The target was a TonB family protein from Mesorhizobium.

Target sequence: MSAAIYACWKPPPGTAGMSLTLRFSLRRNGTLIGKPRATFSDLGTDSALNRAFVASILEALDEALPLPFSDSMGGAIAGRMLAPRFTATFERAS

Starting antibody Fv, numbered sequentially along each chain: VH: QVQLQESGPGLVKPSETLSLTCTVSGFSGGLYIFHWVRQAPGKGLEWLGVITSIDTTFYNTPFTSRLTISVDTSKNQFSLKLSSVTAADTAVYYCARARGRAIEHWGQGTLVTVSS VL: EIVLTQSPDFQSVTPKEKVTITCRASQSVSTNLHWYQQKPDQSPKLLIKHASQLMSGIPSRFSGSGSGTDFTLTINSLEAEDAATYYCQQSYTYRSTFGQGTKLEIK

In silico complex, binder last:
């Protein structure tokens, strides 16, 4: 499940509203199969900020993997294409 | 266990291009975050740049016009090219691999001297 | 650019004493600050990530604290093997930076 990856994700300041869908697959032991691919993106016009947004997602994935699957979860996930969407949200004013 | 080893010429003439390769063992490909860091003799660490698996690179600002970092996943190698070198580019060059935001694995470093 | 300033630049220390090294960032880096140890003629080694997370295999006499702009590396009871140069590094922005280093020597 993507919750562990989202928990590691710290989107850069100024990226609210940007999103990216990352496709990848995991082995039964929670390790990555092959290279992740971006299959959708909604980014801004600032190329440095766009690259920082993408880098933050890679950092989160790298930090969270390998995911600590139970035997049953590992069997359910192994080899399946996962496509989590990463959307930077606006913080609420207090 | 990931291990990194720098290789390349130890002597480069001024105005030429410094070219280094880092060979990564214990790496199965897929997701990576690779850095280059250098250290002039007797000085501190200087971050040069990073390359990630989704075609993203970031370079330290003074180097953006001279620095190229690339990856050849078929050879488990990543490279540094620094053009138009001067004596100020003499340093030990480290390749390194991060886990997330922190650099966890470092090569042993290779000294590159820029001299006529 | 985020500048990291370490203090002190150099310190000569007696074994068993407590050592404190500070790192001040020119703007907030949240907890995205890491500490490295570099012994002479060796590559740097990661001690602490994310301000306070001690890496596996690093002695418990090392600790880190802070957030925002002010960070501290503490060596609770100095051992002779801790003579090294220590660097902080921020990874809050996509362009990382290092502090200038703090050299510790044994008296």
């Amino acid at each position: 499940m993507s919750a562990a990856i989202y928990a590691c994700w710290k989107p850069p300041p100024g990226t609210a509203g940007m999103s990216l869908t990352l496709r990848f697959s995991l082995r039964r032991n929670g390790t990555l199969i092959g290279k992740p691919r971006a299959t959708f993106s909604d980014l801004g016009t600032d190329s440095a900020l766009n690259r920082a947004f993408v880098a933050s997602i890679l950092e989160a994935l790298d930090e969270a993997l390998p995911l600590p699957f139970s035997d049953s979860m590992g069997g359910a996930i192994a080899g399946r294409m996962l496509a989590p969407r990463f959307t930077a949200t606006f913080e609420r004013a207090s | 266990q990931v291990q990194l080893q720098e290789s390349g010429p130890g002597l480069v003439k001024p105005s030429e291009t410094l070219s280094l390769t880092c060979t990564v063992s214990g790496f199965s490909g897929g997701l990576y975050i690779f850095h280059w860091v250098r250290q002039a003799p007797g000085k501190g660490l200087e971050w040069l740049g990073v390359i990630t698996s989704i075609d993203t690179t970031f370079y330290n600002t003074p180097f953006t016009s001279r620095l190229t970092i690339s990856v050849d996943t078929s050879k488990n190698q990543f490279s540094l090219k620094l053009s138009s070198v001067t004596a100020a580019d003499t340093a030990v060059y480290y390749c390194a691999r991060a886990r997330g935001r922190a650099i966890e694995h470092w090569g042993q470093g290779t000294l590159v001297t820029v001299s006529s | 650019e985020i500048v990291l300033t370490q203090s002190p630049d150099f310190q000569s220390v007696t074994p068993k004493e407590k050592v404190t090294i500070t790192c001040r960032a020119s703007q907030s880096v949240s907890t995205n600050l890491h500490w490295y140890q570099q012994k002479p003629d060796q590559s740097p080694k990661l001690l602490i990530k994310h301000a306070s997370q001690l890496m596996s295999g690093i002695p418990s006499r090392f600790s880190g604290s802070g957030s925002g702009t002010d960070f501290t590396l503490t060596i609770n009871s100095l051992e002779a093997e801790d003579a090294a140069t220590y660097y902080c590094q921020q990874s809050y922005t996509y362009r990382s930076t290092f502090g200038q280093g703090t050299k510790l020597e044994i008296k």

All structures and binding outcomes described here were computed predictions, not measurements.

The light-chain swap Y92M, in CDR-L3, left the predicted interaction with the target essentially unchanged. Tyr92 had rested against target Pro13, whereas the methionine found no lasting contact. The proline contact therefore appeared to contribute little, and the starting design remained the parent sequence.

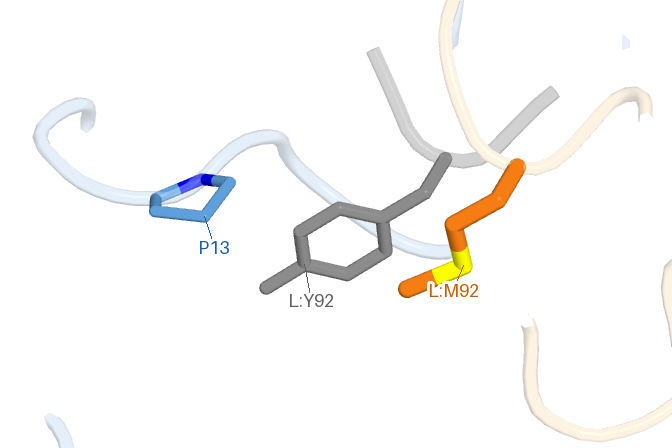
Light-chain Y92M is shown near target Pro13, with the old side chain in gray, the new one in orange and the target in blue. Each close-up shows one of several predicted models, with close polar atoms joined by dashes; the text counts only contacts that most of the models share.

The heavy-chain G100R swap, in CDR-H3, spared predicted affinity without improving it. Arginine kept the hydrogen bond from its own backbone to target Asp62, lay against target Asp62 and Glu63, and bonded to the target backbone at Asp62, Glu63 and Leu65. Losses nearby may have offset these gains: heavy-chain Ile33 left target Glu59 and Asp62, and heavy-chain Arg99 lost its bond to the Asp62 backbone. Gly100 was retained.

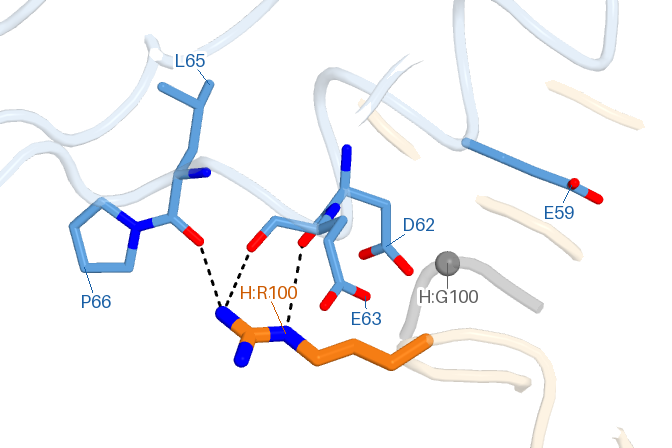
Heavy-chain G100R is shown with target Glu59, Asp62, Glu63 and Leu65.

Modelled binding of the heavy-chain G30D variant paralleled that of the parent sequence. Gly30, in CDR-H1, had only grazed the target loop at Leu32, Gly34, Lys35 and Pro36. Aspartate settled against Gly34 and Lys35 of that loop and hydrogen-bonded to the Gly34 backbone. The cost of partly burying a carboxylate may have cancelled the benefit, and the swap was not kept.

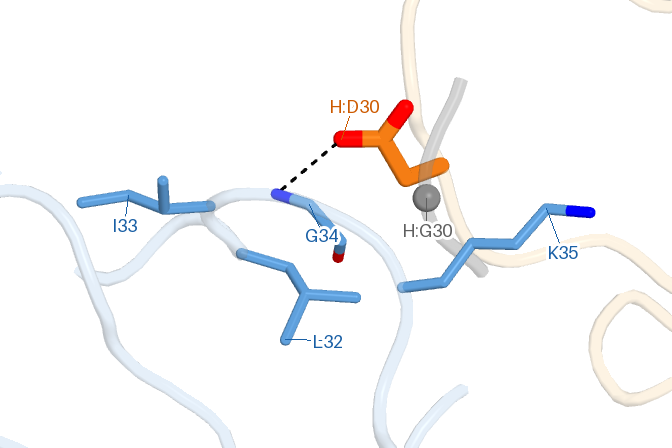
Heavy-chain G30D is shown beside target Leu32, Gly34 and Lys35.

In the heavy-chain I54L variant, predicted recognition of the target was better. Both isomers of this CDR-H2 residue packed against Val54 and Leu58 on the target helix, so the direct contacts did not explain the gain. Elsewhere, heavy-chain Gly30 formed a backbone-to-backbone hydrogen bond with target Gly34, and heavy-chain Phe58 lost target Ala55. Light-chain Tyr94 left target Ala48, reached Ala55 and bonded to the target Ser56 backbone. The different branching may thus have reseated the Fv. This variant became the parent sequence.

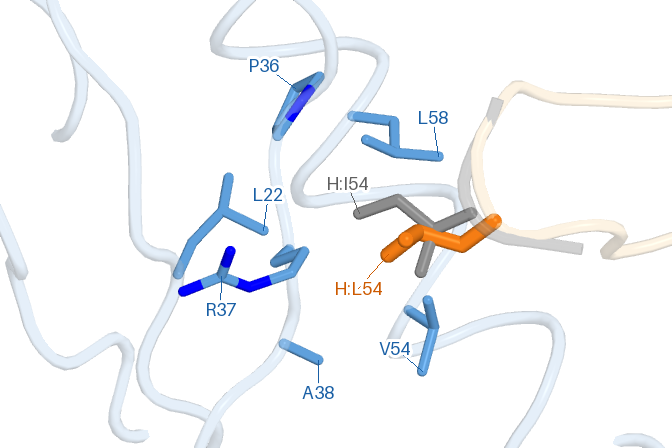
Heavy-chain I54L is shown among target Leu22, Pro36, Val54 and Leu58.

The light-chain swap Y94R made little difference to the computed interaction. Tyr94, in CDR-L3, had lain along target Ala52, Ala55, Ser56 and Glu59, with hydrogen bonds to Glu59 and the Ser56 backbone. Arginine stayed against target Ala52 and Ser56 and formed a salt bridge with Glu59, while heavy-chain Phe58 regained target Ala55. The exchange appeared roughly even, and Tyr94 stayed.

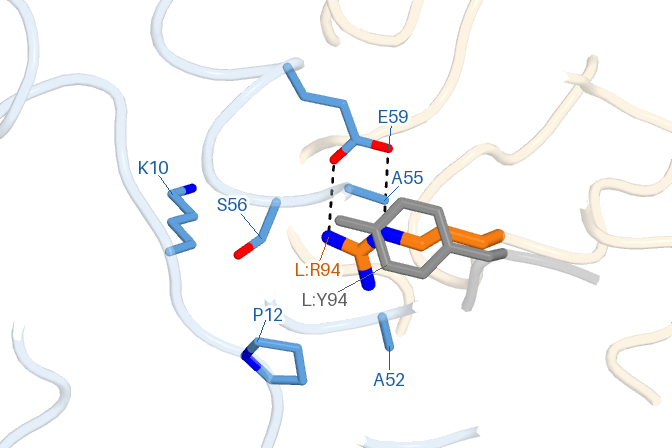
Light-chain Y94R is shown with target Ala52, Ala55, Ser56 and Glu59.

The heavy-chain L31Y swap severely compromised predicted affinity. Leu31, in CDR-H1, had nestled against Leu58, Leu61 and Asp62 of the target helix. The tyrosine variant could not be placed reliably on the target, so its contacts were unknown. A rigid, polar-tipped ring was plausibly too large for the space, and the swap was discarded.

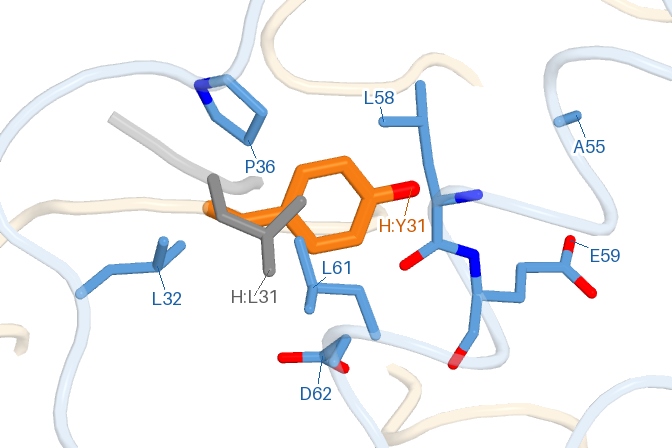
Heavy-chain L31Y is shown with target Leu32, Leu58, Leu61 and Asp62.

The heavy-chain L31K variant fell far below the parent sequence in modelled binding. Lysine formed a salt bridge with target Asp62 and touched target Leu32 and Leu65, but gave up the packing on target Leu58 and Leu61. Heavy-chain Arg97 also lost its own salt bridge to Asp62, and light-chain Tyr94 lost target Ser56. The swap seemed to sacrifice hydrophobic contact merely to replace one ion pair with another, and Leu31 was retained.

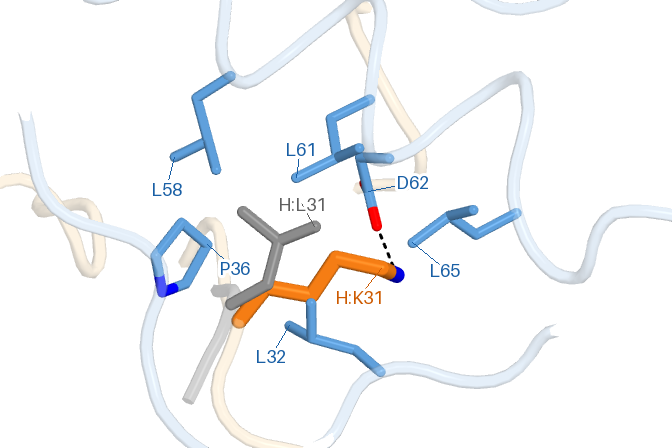
Heavy-chain L31K is shown with target Leu32, Leu58, Leu61, Asp62 and Leu65.

In the heavy-chain L31I variant, predicted recognition was intact. Isoleucine preserved the contacts with target Leu58, Leu61 and Asp62 and extended to target Leu32 and Pro36. Among other shifts, heavy-chain Arg99 gained a salt bridge to target Asp62, while heavy-chain Gly30 lost its bond to target Gly34. Together with the tyrosine and lysine results, this suggested a site suited to a medium-sized aliphatic side chain. The parent sequence was unchanged.

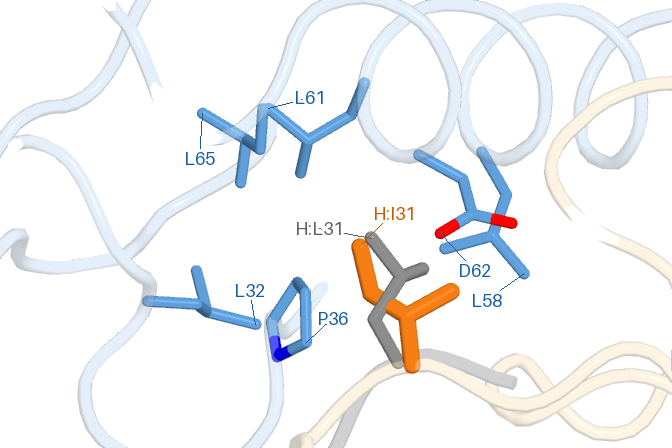
Heavy-chain L31I is shown with target Leu32, Pro36, Leu58, Leu61 and Asp62.

The heavy-chain swap R99Y weakened the predicted interaction. Arg99, in CDR-H3, had donated hydrogen bonds to the target backbone at Asp62 and Leu65, where the helix gave way to a loop. Tyrosine only leaned on Asp62. Exposed carbonyls at the end of a helix generally favor a positively charged donor, which probably accounted for the loss. The swap was not kept.

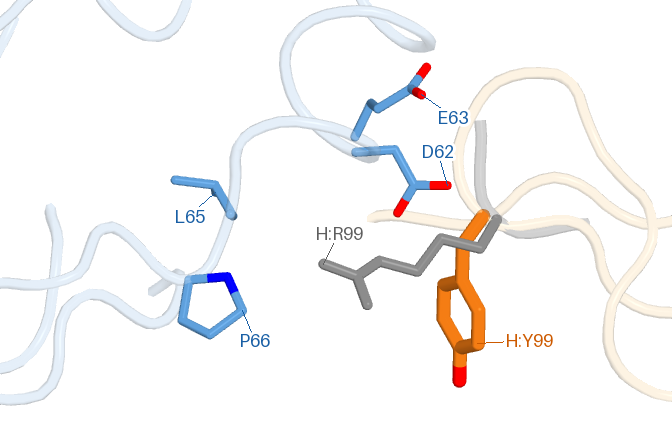
Heavy-chain R99Y is shown near target Asp62, Glu63, Leu65 and Pro66.

The heavy-chain L31W swap sharply reduced computed affinity. In place of the leucine's fit against target Leu58, Leu61 and Asp62, no dependable bound arrangement emerged. The result matched that for tyrosine and supported the inference that this site had no room for a large aromatic ring. Leu31 again stayed.

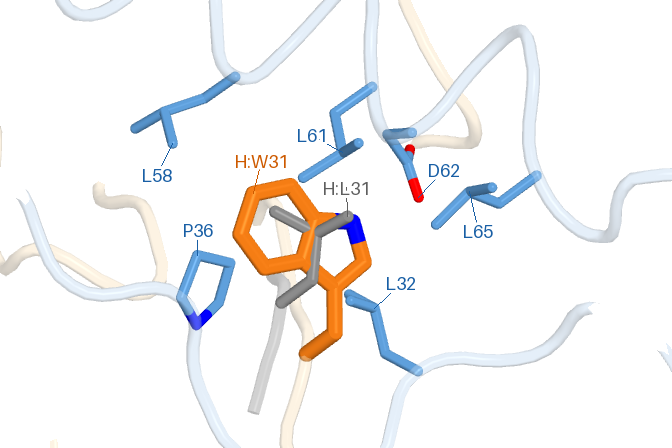
Heavy-chain L31W is shown among target Pro36, Leu58, Leu61 and Asp62.

The heavy-chain G30L variant underperformed the parent sequence in predicted binding. Leucine packed against target Leu32, Gly34 and Lys35, but the backbone bond to Gly34 disappeared, as did the bond from heavy-chain Gly100 to target Asp62. New contacts elsewhere, including heavy-chain Leu31 with target Pro36, did not compensate. Since aspartate had been tolerated in an earlier parent sequence, the difficulty may have been a bulky side chain unable to hydrogen-bond to the loop. Gly30 was retained.

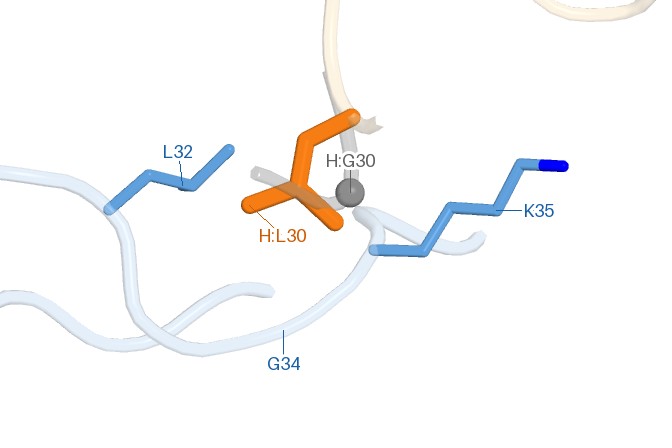
Heavy-chain G30L is shown beside target Leu32, Gly34 and Lys35.

In the heavy-chain R99K variant, modelled recognition of the target was better. Lysine kept the arginine's hydrogen bonds to the target backbone at Asp62 and Leu65 and also reached the backbone of Glu63. Its compact ammonium group probably fitted this cluster of carbonyls more closely than the flat guanidinium group had. The swap was carried forward alongside heavy-chain I54L.

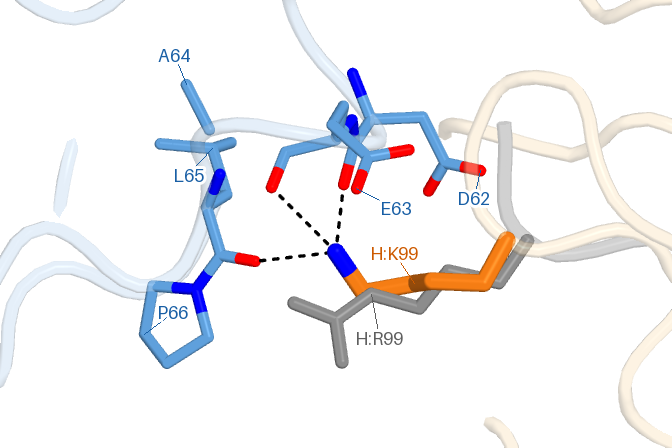
Heavy-chain R99K is shown with target Asp62, Glu63, Ala64 and Leu65.

The heavy-chain swap L54W left the predicted interaction about where it was. Tryptophan retained target Val54 and Leu58 and spread onto target Leu22, Pro36, Arg37 and Ala38. However, the backbones of heavy-chain Ser53 and Thr57 lost their hydrogen bonds to target Lys35 and Arg51, respectively. At target Glu63, a hydrogen bond from light-chain His50 replaced a salt bridge from light-chain Lys49. Broader packing apparently came at the expense of polar contacts, and Leu54 stayed.

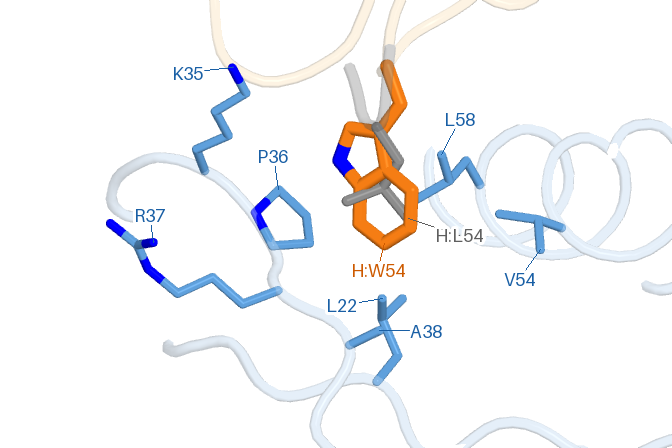
Heavy-chain L54W is shown with target Leu22, Pro36, Arg37, Ala38, Val54 and Leu58.

The heavy-chain K99A swap compromised predicted affinity. Alanine only brushed target Asp62 and Glu63 and could make none of the lysine's hydrogen bonds to the target backbone. Light-chain His50 gained contact with target Glu63, but this did not make up the difference. Both a small and a large neutral residue had now fared worse here, pointing to a need for a cationic donor. Lys99 was retained.

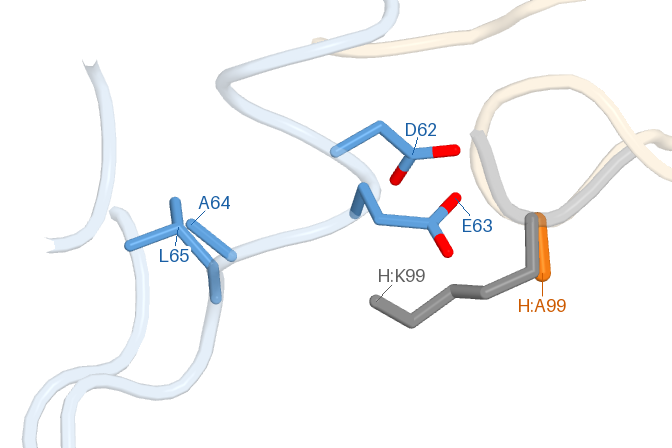
Heavy-chain K99A is shown near target Asp62, Glu63 and Leu65.

The light-chain N32D variant outperformed the parent sequence in computed binding. Asn32, in CDR-L1, had made only marginal contact with target Lys10, whereas aspartate packed against it and formed a salt bridge. Heavy-chain Leu31 also gained target Leu32, and heavy-chain Ser53 lost its backbone bond to target Lys35. The gain most likely came from adding a complementary charge with almost no change in size. The swap joined the parent sequence.

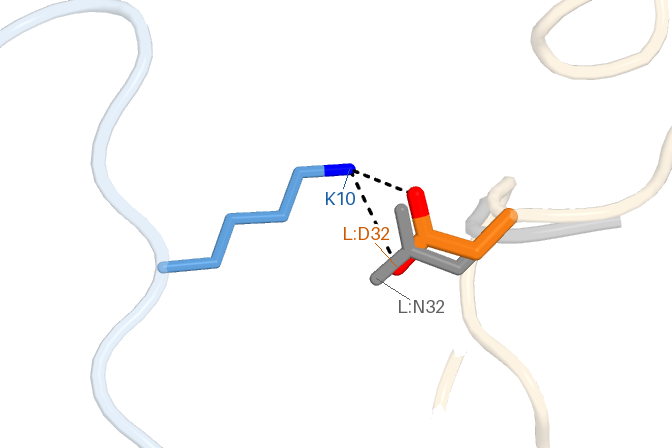
Light-chain N32D is shown with target Lys10.

In the heavy-chain G100Y variant, predicted recognition was poorer. Tyrosine contacted target Lys10, Glu59 and Glu63 and bonded to the target Cys8 backbone, but the glycine's backbone bond to target Asp62 was lost. Heavy-chain Lys99 also lost its bonds to the target backbone at Asp62 and Glu63, and heavy-chain Ile33 left Asp62. The tolerated arginine had preserved the backbone bond at position 100 and supplied carbonyl contacts of its own, so tyrosine may have disturbed this anchor without replacing it. Gly100 stayed.

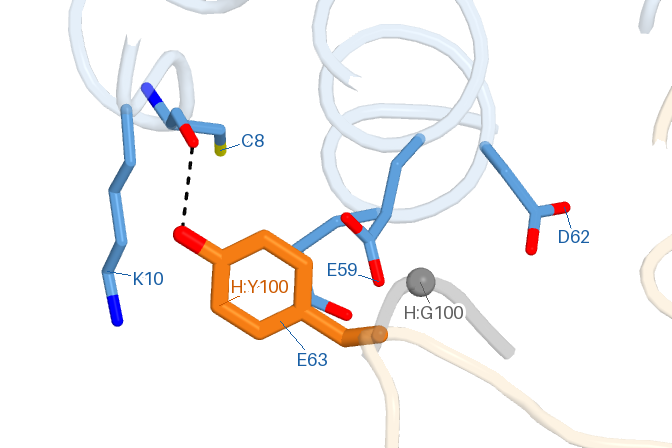
Heavy-chain G100Y is shown with target Cys8, Lys10, Glu59, Asp62 and Glu63.

The heavy-chain swap T52Y strengthened the predicted interaction. Thr52, in CDR-H2, had scarcely reached target Leu58. Tyrosine lay across target Ala55, Leu58 and Glu59 and hydrogen-bonded to Glu59. In exchange, heavy-chain Lys99 and Arg101 lost their bonds to the target backbone at Glu63 and Lys10, respectively. Light-chain Asp32 kept only its salt bridge to Lys10, and light-chain Arg95 came close to the similarly charged target Arg51. Covering more of the helix apparently outweighed these costs, and the swap was kept.

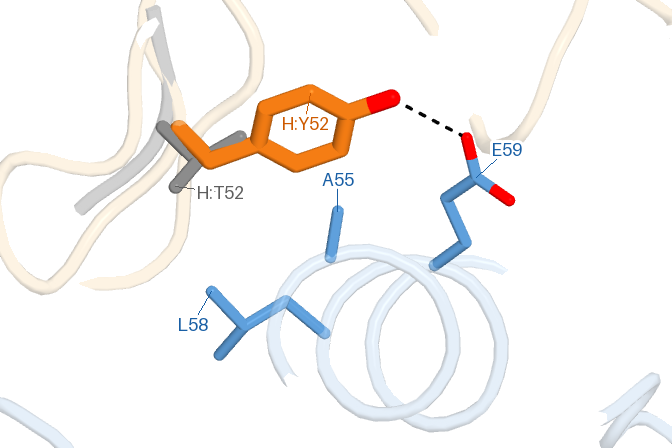
Heavy-chain T52Y is shown with target Ala55, Leu58 and Glu59.

The heavy-chain S53R swap lowered modelled affinity. Ser53, in CDR-H2, had sat against target Leu58, whereas arginine lay on target Lys35 and Pro36. Heavy-chain Leu31 shifted from target Leu58 to Pro36, and heavy-chain Gly30 lost its backbone bond to target Gly34. The long side chain probably unsettled the neighbouring CDR-H1 and loosened the packing around Leu58. Ser53 was retained.

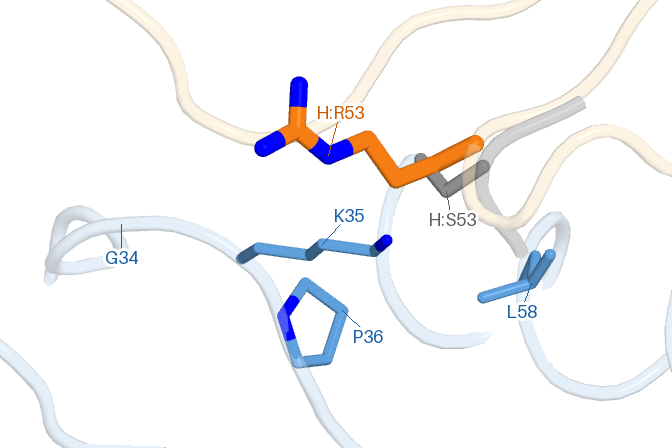
Heavy-chain S53R is shown with target Gly34, Lys35, Pro36 and Leu58.

The best design overall combined heavy-chain T52Y+I54L+R99K with light-chain N32D. Its predicted binding was far better than that of the starting design, and its interface was modelled with confidence.

Final design: VH: QVQLQESGPGLVKPSETLSLTCTVSGFSGGLYIFHWVRQAPGKGLEWLGVIYSLDTTFYNTPFTSRLTISVDTSKNQFSLKLSSVTAADTAVYYCARAKGRAIEHWGQGTLVTVSS VL: EIVLTQSPDFQSVTPKEKVTITCRASQSVSTDLHWYQQKPDQSPKLLIKHASQLMSGIPSRFSGSGSGTDFTLTINSLEAEDAATYYCQQSYTYRSTFGQGTKLEIK

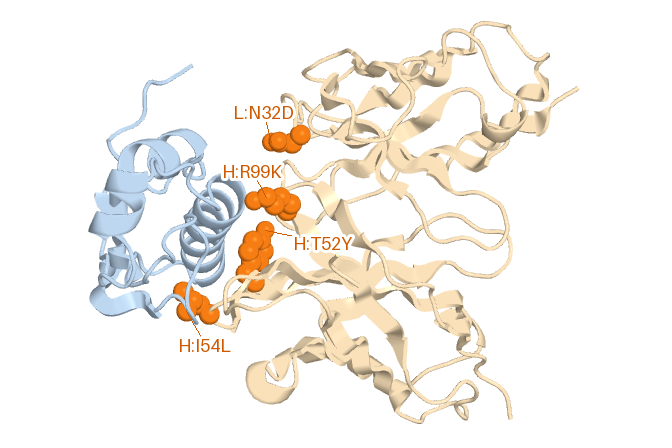
The whole final complex is shown with the target in pale blue, the binder in pale orange and the side chains that differ from the start as orange spheres.

Overall, the predictions favored a binder that covered the target helix around Leu58 with well-fitted nonpolar groups. Heavy-chain position 31 was the most sensitive site tested and called for leucine or isoleucine against target Leu58 and Leu61. Tyrosine suited heavy-chain position 52, where it combined packing with a hydrogen bond to target Glu59. At heavy-chain position 54, leucine was preferred to isoleucine, and tryptophan offered nothing further. Heavy-chain Ile33 and Phe58 and light-chain Tyr94 covered adjoining parts of the helix.

Around this core, the predictions favored specifically placed charges: a cation, preferably lysine, at heavy-chain position 99 for the target carbonyls at the helix end, and aspartate at light-chain position 32 for target Lys10. Heavy-chain Arg101 paired with target Glu59 but was never varied. Glycine sufficed at heavy-chain positions 30 and 100, where the backbone itself bonded to target Gly34 and Asp62.

The predictions disfavored aromatic residues or lysine at heavy-chain position 31 and uncharged residues at position 99, as well as Leu30, Arg53 and Tyr100 in the same chain. Larger side chains often added contacts without improving expected binding, especially when they displaced existing backbone hydrogen bonds or the packing on target Leu58.